Scientist: A histidine stands among lysines and arginines on a helix of our target, an M48 family metallopeptidase from a Saprospiraceae bacterium. A 69-residue minibinder lies against it.

The target sequence is: MVSYLKIGNHDIPIKIIQEWRMSTRVALGKDYVILRIPKNIFGNQISKHLSWAEDWLHKVECKKPNTLLRYVNVTKYENGSVFIIGEKNFQLHIVKTETSVATIKLKENNRLFICFPNSPGMDEQKVIRHLLSRFFCRYFLPQLKERVHHFNAHYFKQEIKAVRMKYNKSNWGSCSRDKNLNFSVRLFLGPKELLDYVIVHELAHLLEMNHSPKFWKIVENIMPDYKKHEKLLKTNSHAYDF

The starting binder is: DIIEEFLKKQGYNPKELKVAKEILLLYVEDWFGSIEAFEKASKSDQQEFMDDIKENWEYFKAEIMIALN

Predicted structure:
Amino acid sequence: MVSYLKIGNHDIPIKIIQEWRMSTRVALGKDYVILRIPKNIFGNQISKHLSWAEDWLHKVECKKPNTLLRYVNVTKYENGSVFIIGEKNFQLHIVKTETSVATIKLKENNRLFICFPNSPGMDEQKVIRHLLSRFFCRYFLPQLKERVHHFNAHYFKQEIKAVRMKYNKSNWGSCSRDKNLNFSVRLFLGPKELLDYVIVHELAHLLEMNHSPKFWKIVENIMPDYKKHEKLLKTNSHAYDF
Amino acid sequence: DIIEEFLKKQGYNPKELKVAKEILLLYVEDWFGSIEAFEKASKSDQQEFMDDIKENWEYFKAEIMIALN
Repeated sequence: MVSYLKIGNHDIPIKIIQEWRMSTRVALGKDYVILRIPKNIFGNQISKHLSWAEDWLHKVECKKPNTLLRYVNVTKYENGSVFIIGEKNFQLHIVKTETSVATIKLKENNRLFICFPNSPGMDEQKVIRHLLSRFFCRYFLPQLKERVHHFNAHYFKQEIKAVRMKYNKSNWGSCSRDKNLNFSVRLFLGPKELLDYVIVHELAHLLEMNHSPKFWKIVENIMPDYKKHEKLLKTNSHAYDF
Repeated sequence: DIIEEFLKKQGYNPKELKVAKEILLLYVEDWFGSIEAFEKASKSDQQEFMDDIKENWEYFKAEIMIALN
């Protein structure tokens, strides 16, 4: 049974498991908070266990802010939704049409027109997310390339085979042995300094493939405060997602 | 053809495979600039592209399903 507890402004999913046990336990699960309670035939005691779990979750949020955001559902894409990415506001216009292929088109005033075939049973939310990710990759790629070449010209002066952008949930960036640099479009949801940190990090791999002390010295010489940005990416990963 | 081989493994029949391939070739153009550039790319670069397709397959499947309807 999954219930919800309001922690701050968010509803956090909690799976309640009644077991043969003496004490209540709470843990952070993969998709929900797990609350294991002693078996009880009276519903009033469940509310006491939920109150105890709520207090525990407040303590978790206090010690590591935004830890619980991984359980918050991603914002649903609706007609009129506004996206703030790359310091720009994009407004979604979602329209059903007689087309065979879903499309996305930028019009004036940063309006994104997403056209769907009128087809029952379609998973619109997955398709909209995919169209948005492809559009933003194309839209921001020139800016990414300019920034990468700026840092390369000033600090590294290395050969780069390609600079690419894609949606990547697992990695913020990568550098292949063939000198292909890949970056997640998610970086444009965060501060410019996070993008710059990831650019410097991947360019440093052109000089040092391993995360050795030598690699980190290269990064630190260019960005003395790099640990701040690394921590921010680690603790706010789900906040920079769409 | 590495794209066709992947799509056949996903269970598309010949008619469906043509449509599915057209969708993935749009993504090839985003990634490589042209289909010709993809065909001339190294096996390593082609495999990197295919790995990205696999990682995001749930989303590509949804787009293909729309085009097949």

Colleague: The structures are predictions, and every verdict on binding comes from computation rather than measurement.

Scientist: What does the first trial, E48→Q in the binder's fourth helix, do?

Colleague: Predicted affinity decreases. E48 forms a salt bridge with target R164 and a hydrogen bond with N182. Glutamine keeps the length but not the charge, which may matter on this basic surface. The variant has no reliable placement.

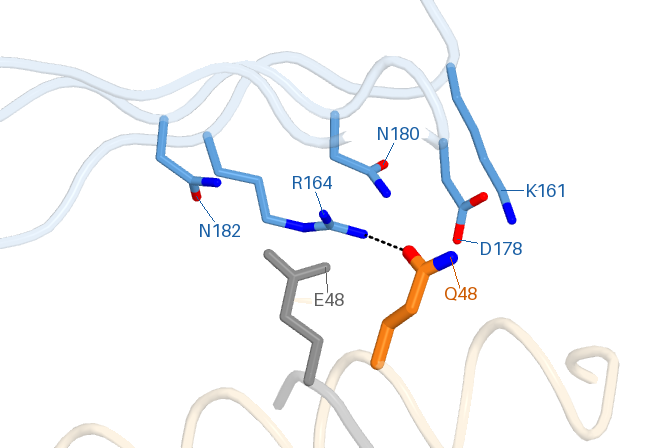
E48→Q near target R164, N180 and N182, with the old side chain gray, the new one orange and target residues blue. Here and below, any dashes link polar atoms that lie close in one sampled model; a bond that most other predictions lack is treated as absent in the text.

Scientist: And E63→M with A67→L, farther along that helix?

Colleague: The modelled interaction gets weaker. E63 hydrogen-bonds to target H130 and pairs with R134, while A67 only grazes S100 and V101. Lost polar contacts or added bulk could be responsible, but the changes come together and the new complex is uncertain.

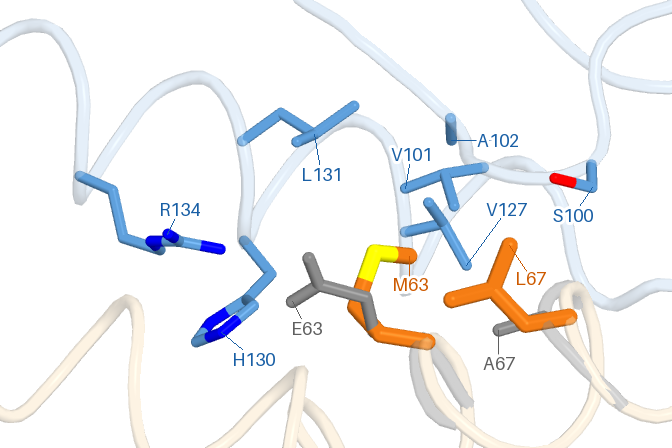
E63→M and A67→L laid onto the earlier pose, near target S100, V101, H130 and R134.

Scientist: What about I66→V, near the binder's end?

Colleague: That is expected to be a stronger binder, and becomes the best design so far. Valine keeps isoleucine's hydrophobic contact with target P117, M122 and V127 but gives up A102 and F116. Binder Y27 gains packing and a hydrogen bond with target H130, so the smaller side chain may let the binder settle differently.

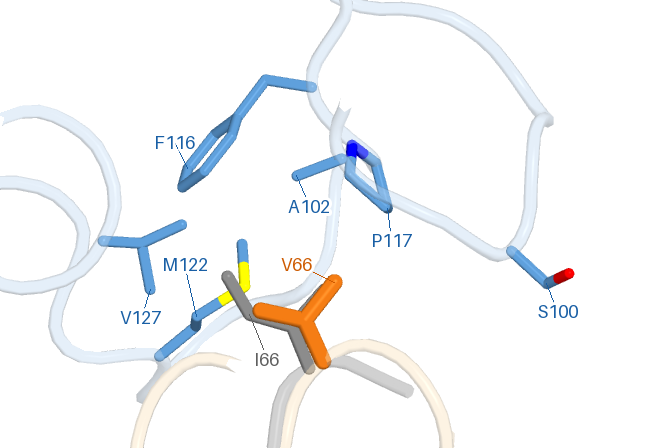
I66→V among target A102, F116, P117, M122 and V127.

Scientist: Keeping V66, what do S44→T and Y59→Q do?

Colleague: Predicted affinity drops. S44 hydrogen-bonds to target D178, and Y59 lies against K126, R129 and H130, hydrogen-bonding to R129. One change adds a methyl group and the other removes a ring. With no dependable model of the variant, neither can be singled out.

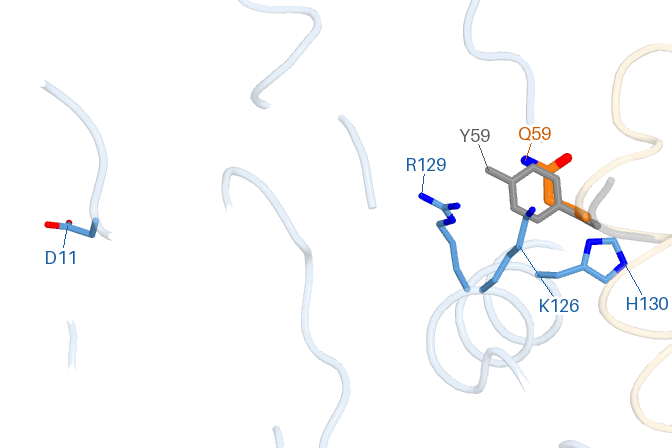
Y59→Q beside target K126, R129 and H130.

Scientist: And Y59→G alone?

Colleague: The modelled interaction gets much stronger, making this the best design so far. Glycine gives up the tyrosine's contacts and merely brushes target H130, which binder Y27 also leaves. However, binder D52 gains a salt bridge with target R134, and binder F60 packs against that arginine. Removing the side chain may allow a better approach to the target's helix.

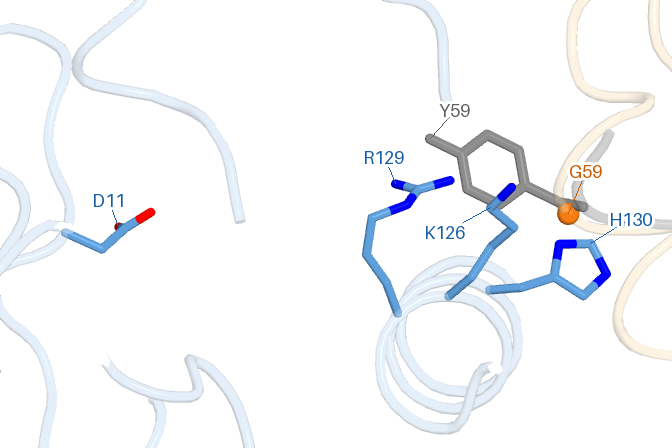
Y59→G near target K126, R129 and H130.

Scientist: With G59 carried forward, how does D52→N fare?

Colleague: It is expected to be a weaker binder. Neutral asparagine still rests against target K166 but loses the salt bridge to R134, and binder F60 leaves R134 too. Binder D30 picks up that arginine and Y27 regains a hydrogen bond to target H130, apparently without compensating.

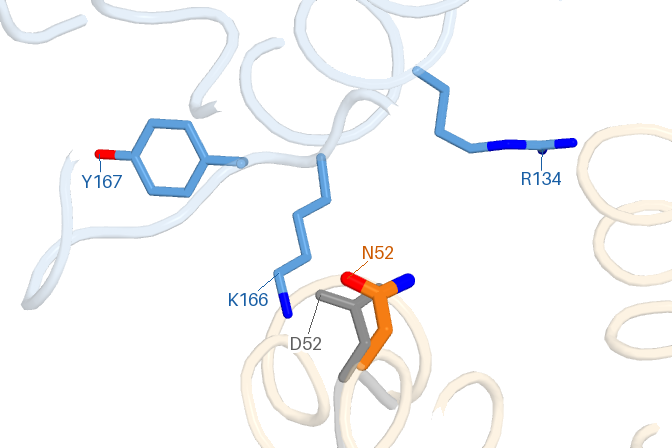
D52→N with target R134, K166 and Y167.

Scientist: What about D30→E in the second helix, with D45→T in the fourth?

Colleague: Predicted affinity increases, and both join the best design so far. D30 pairs with target R138, while the longer glutamate reaches R134 as well. D45 pairs with target K161 but sits near the like-charged D178. Threonine gives up that salt bridge, keeps the hydrogen bond to N180 and adds one to D178.

Elsewhere, binder W31, S42 and E48 gain hydrogen bonds to target R164, D178 and S176, respectively. Binder Y27 and D52 leave target R134, and E48 loses its salt bridge to R164. Better charge matching is a plausible reason, though the credit can't be divided.

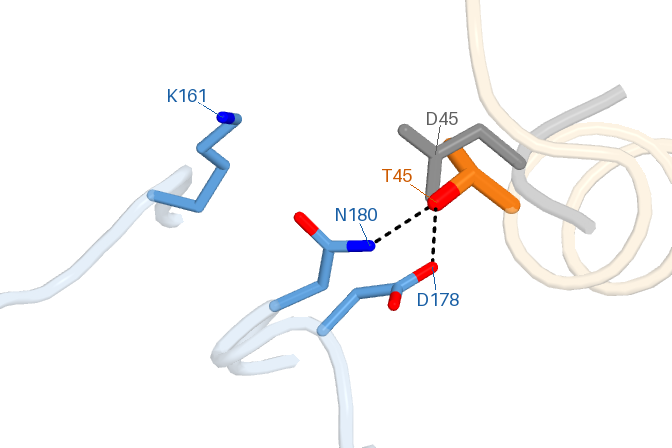
D45→T near target K161, D178 and N180.

Scientist: On that design, what do E55→H and V66→Y do?

Colleague: The modelled interaction weakens. E55 only skims the target loop from N168 to S170, whereas histidine lies against N168 and K169 and hydrogen-bonds to the K169 backbone. Tyrosine adds target F116 and V127 to valine's contacts with P117 and M122. These gains don't explain the decline, and either change could be responsible.

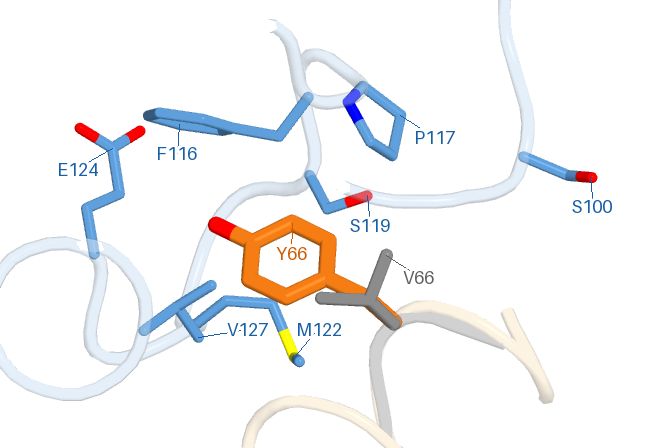
V66→Y among target F116, P117, M122 and V127.

Scientist: And E55→Q by itself?

Colleague: Predicted affinity is essentially unchanged, so E55 stays. Glutamine turns a glancing contact into a hydrogen bond with target N168. Neither that bond nor the original charge seems decisive here.

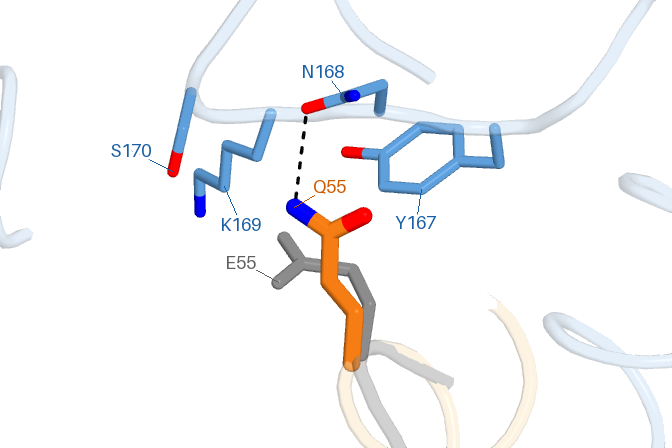
E55→Q beside target Y167, N168, K169 and S170.

Scientist: What happens with E48→R?

Colleague: That is expected to be a much weaker binder. E48 now hydrogen-bonds to target S176, N180 and N182, despite the like-charged D178 nearby. Arginine is longer and donates hydrogen bonds where glutamate accepts them, so it probably fits poorly, although its placement is unresolved.

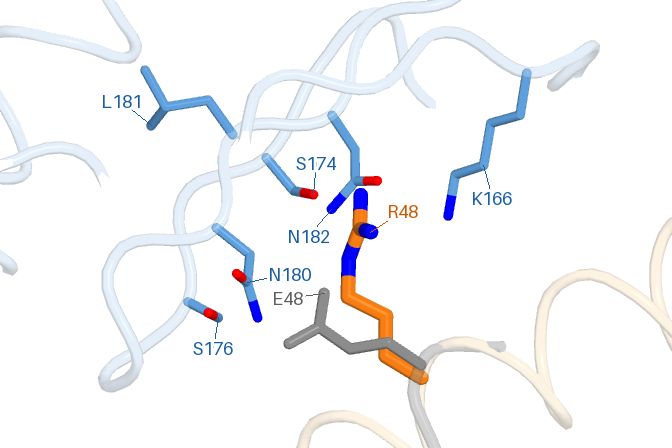
E48→R laid onto the earlier pose, near target K166, S176, N180 and N182.

Scientist: How about N56→Y, also in the fourth helix?

Colleague: Predicted affinity falls sharply. The asparagine hydrogen-bonds to the backbone of target Y167. A bulky ring probably can't reproduce that close polar contact, though there is no trustworthy structure to confirm it.

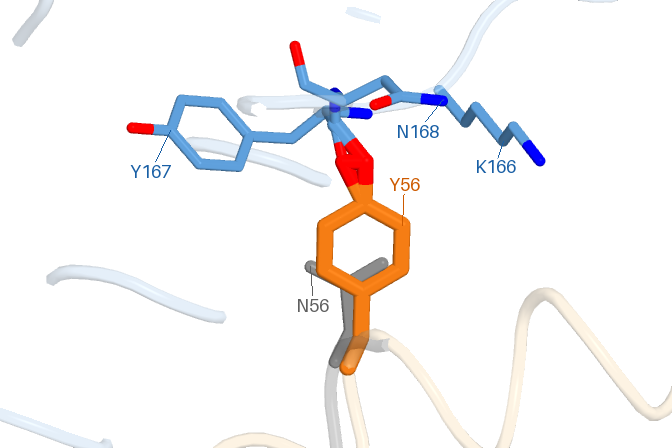
N56→Y near target K166, Y167 and N168.

Scientist: And E48→D?

Colleague: The modelled interaction gets far weaker. Aspartate keeps the hydrogen bond to target N182 and pairs with K166, but loses S176 and N180. Binder W31 also loses its backbone hydrogen bond to target R164. Taken with glutamine and arginine, this suggests the position needs both glutamate's charge and its reach.

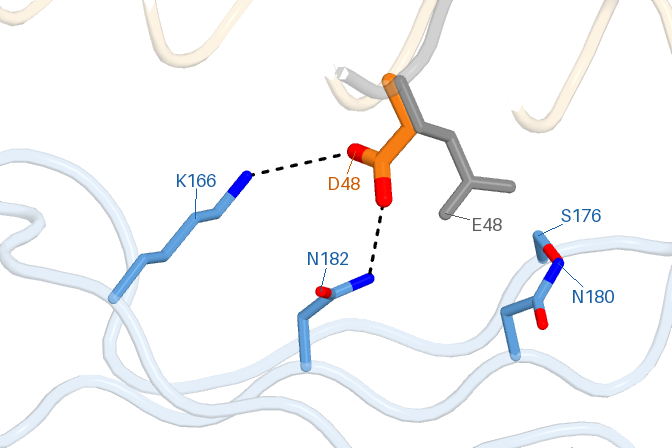
E48→D with target K166, S176, N180 and N182.

Scientist: What does F32→Y do in the second helix?

Colleague: Predicted affinity decreases. Both rings lie against target R164. Binder Y27 gains contact with target R134, binder N69 hydrogen-bonds to target S119, and E48 no longer sits close to target D178. The W31 backbone bond to R164 disappears, which might outweigh those gains.

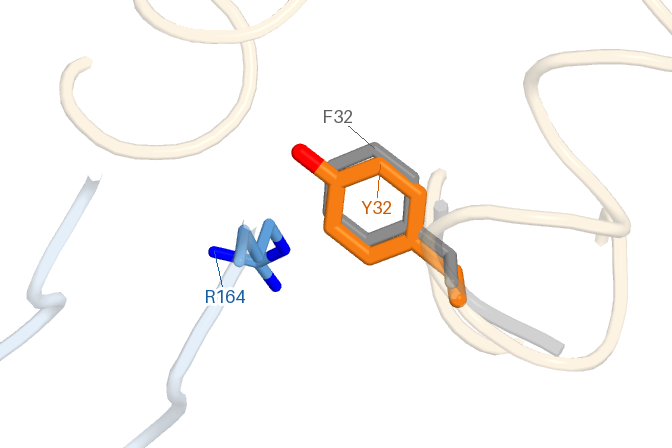
F32→Y beside target R164.

Scientist: And S42→I, in a binder loop?

Colleague: It is expected to be a far weaker binder. Serine's hydroxyl hydrogen-bonds to target D178. Isoleucine can't do that and would presumably put a greasy group beside a charge, but the variant's position on the target is uncertain.

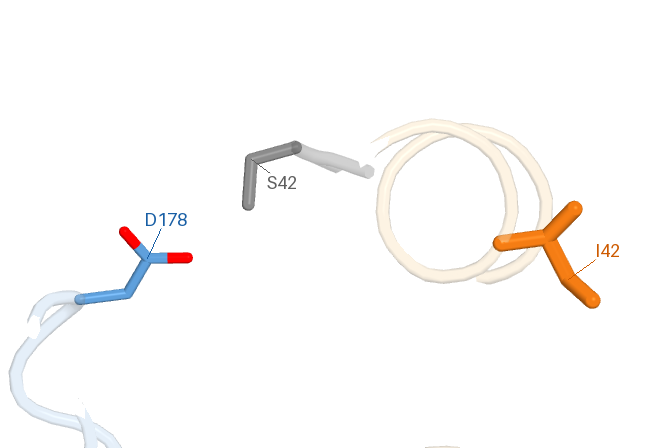
S42→I laid onto the earlier pose, beside target D178.

Scientist: What about L26→Q in the second helix, with E63→L in the fourth?

Colleague: The modelled interaction gets stronger, and both are kept. L26 has no consistent target contact, while glutamine lightly touches R134. Leucine keeps E63's packing against target H130 but loses the hydrogen bond to it and the salt bridge to R134. Binder Y27 now lies against that arginine. Neither change is isolated, but E63's charge appears dispensable in this setting.

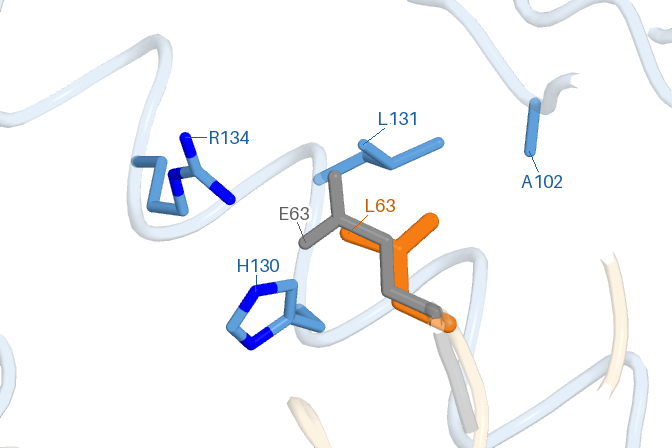
E63→L near target A102, H130, L131 and R134.

Scientist: Which design is best overall?

Colleague: That one, carrying L26→Q, D30→E, D45→T, Y59→G, E63→L and I66→V. It is expected to be a much stronger binder than the start, and its interface is predicted with confidence.

Its sequence is: DIIEEFLKKQGYNPKELKVAKEILLQYVEEWFGSIEAFEKASKSTQQEFMDDIKENWEGFKALIMVALN

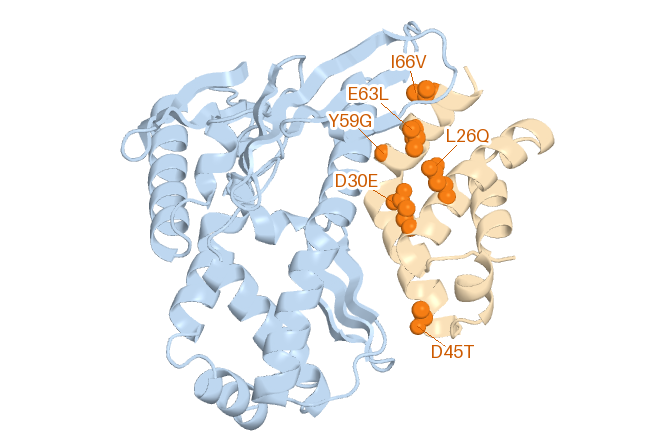
The whole final complex, target pale blue and binder pale orange, with side chains that differ from the start as orange spheres.

Scientist: So what does this target want from a binder?

Colleague: Along its strands and loops, the predictions favor well-fitted polar groups: binder E48 for target S176, N180 and N182, hydroxyls at 42 and 45 for target D178, and N56 for the target's Y167 backbone. Binder W31 and F32 cover target R164, and D52 rests against target K166.

On its helices, they favor acids at binder 30 and 58, facing target R134, R138 and K126, with binder F60 and L63 against target H130. Glycine suits position 59, and a compact valine at 66 suits target P117 and M122. Binder 55 tolerates glutamate or glutamine.

They disfavor altering the charge or length at binder 48, bulky replacements at 42 or 56, asparagine at 52 and tyrosine at 32.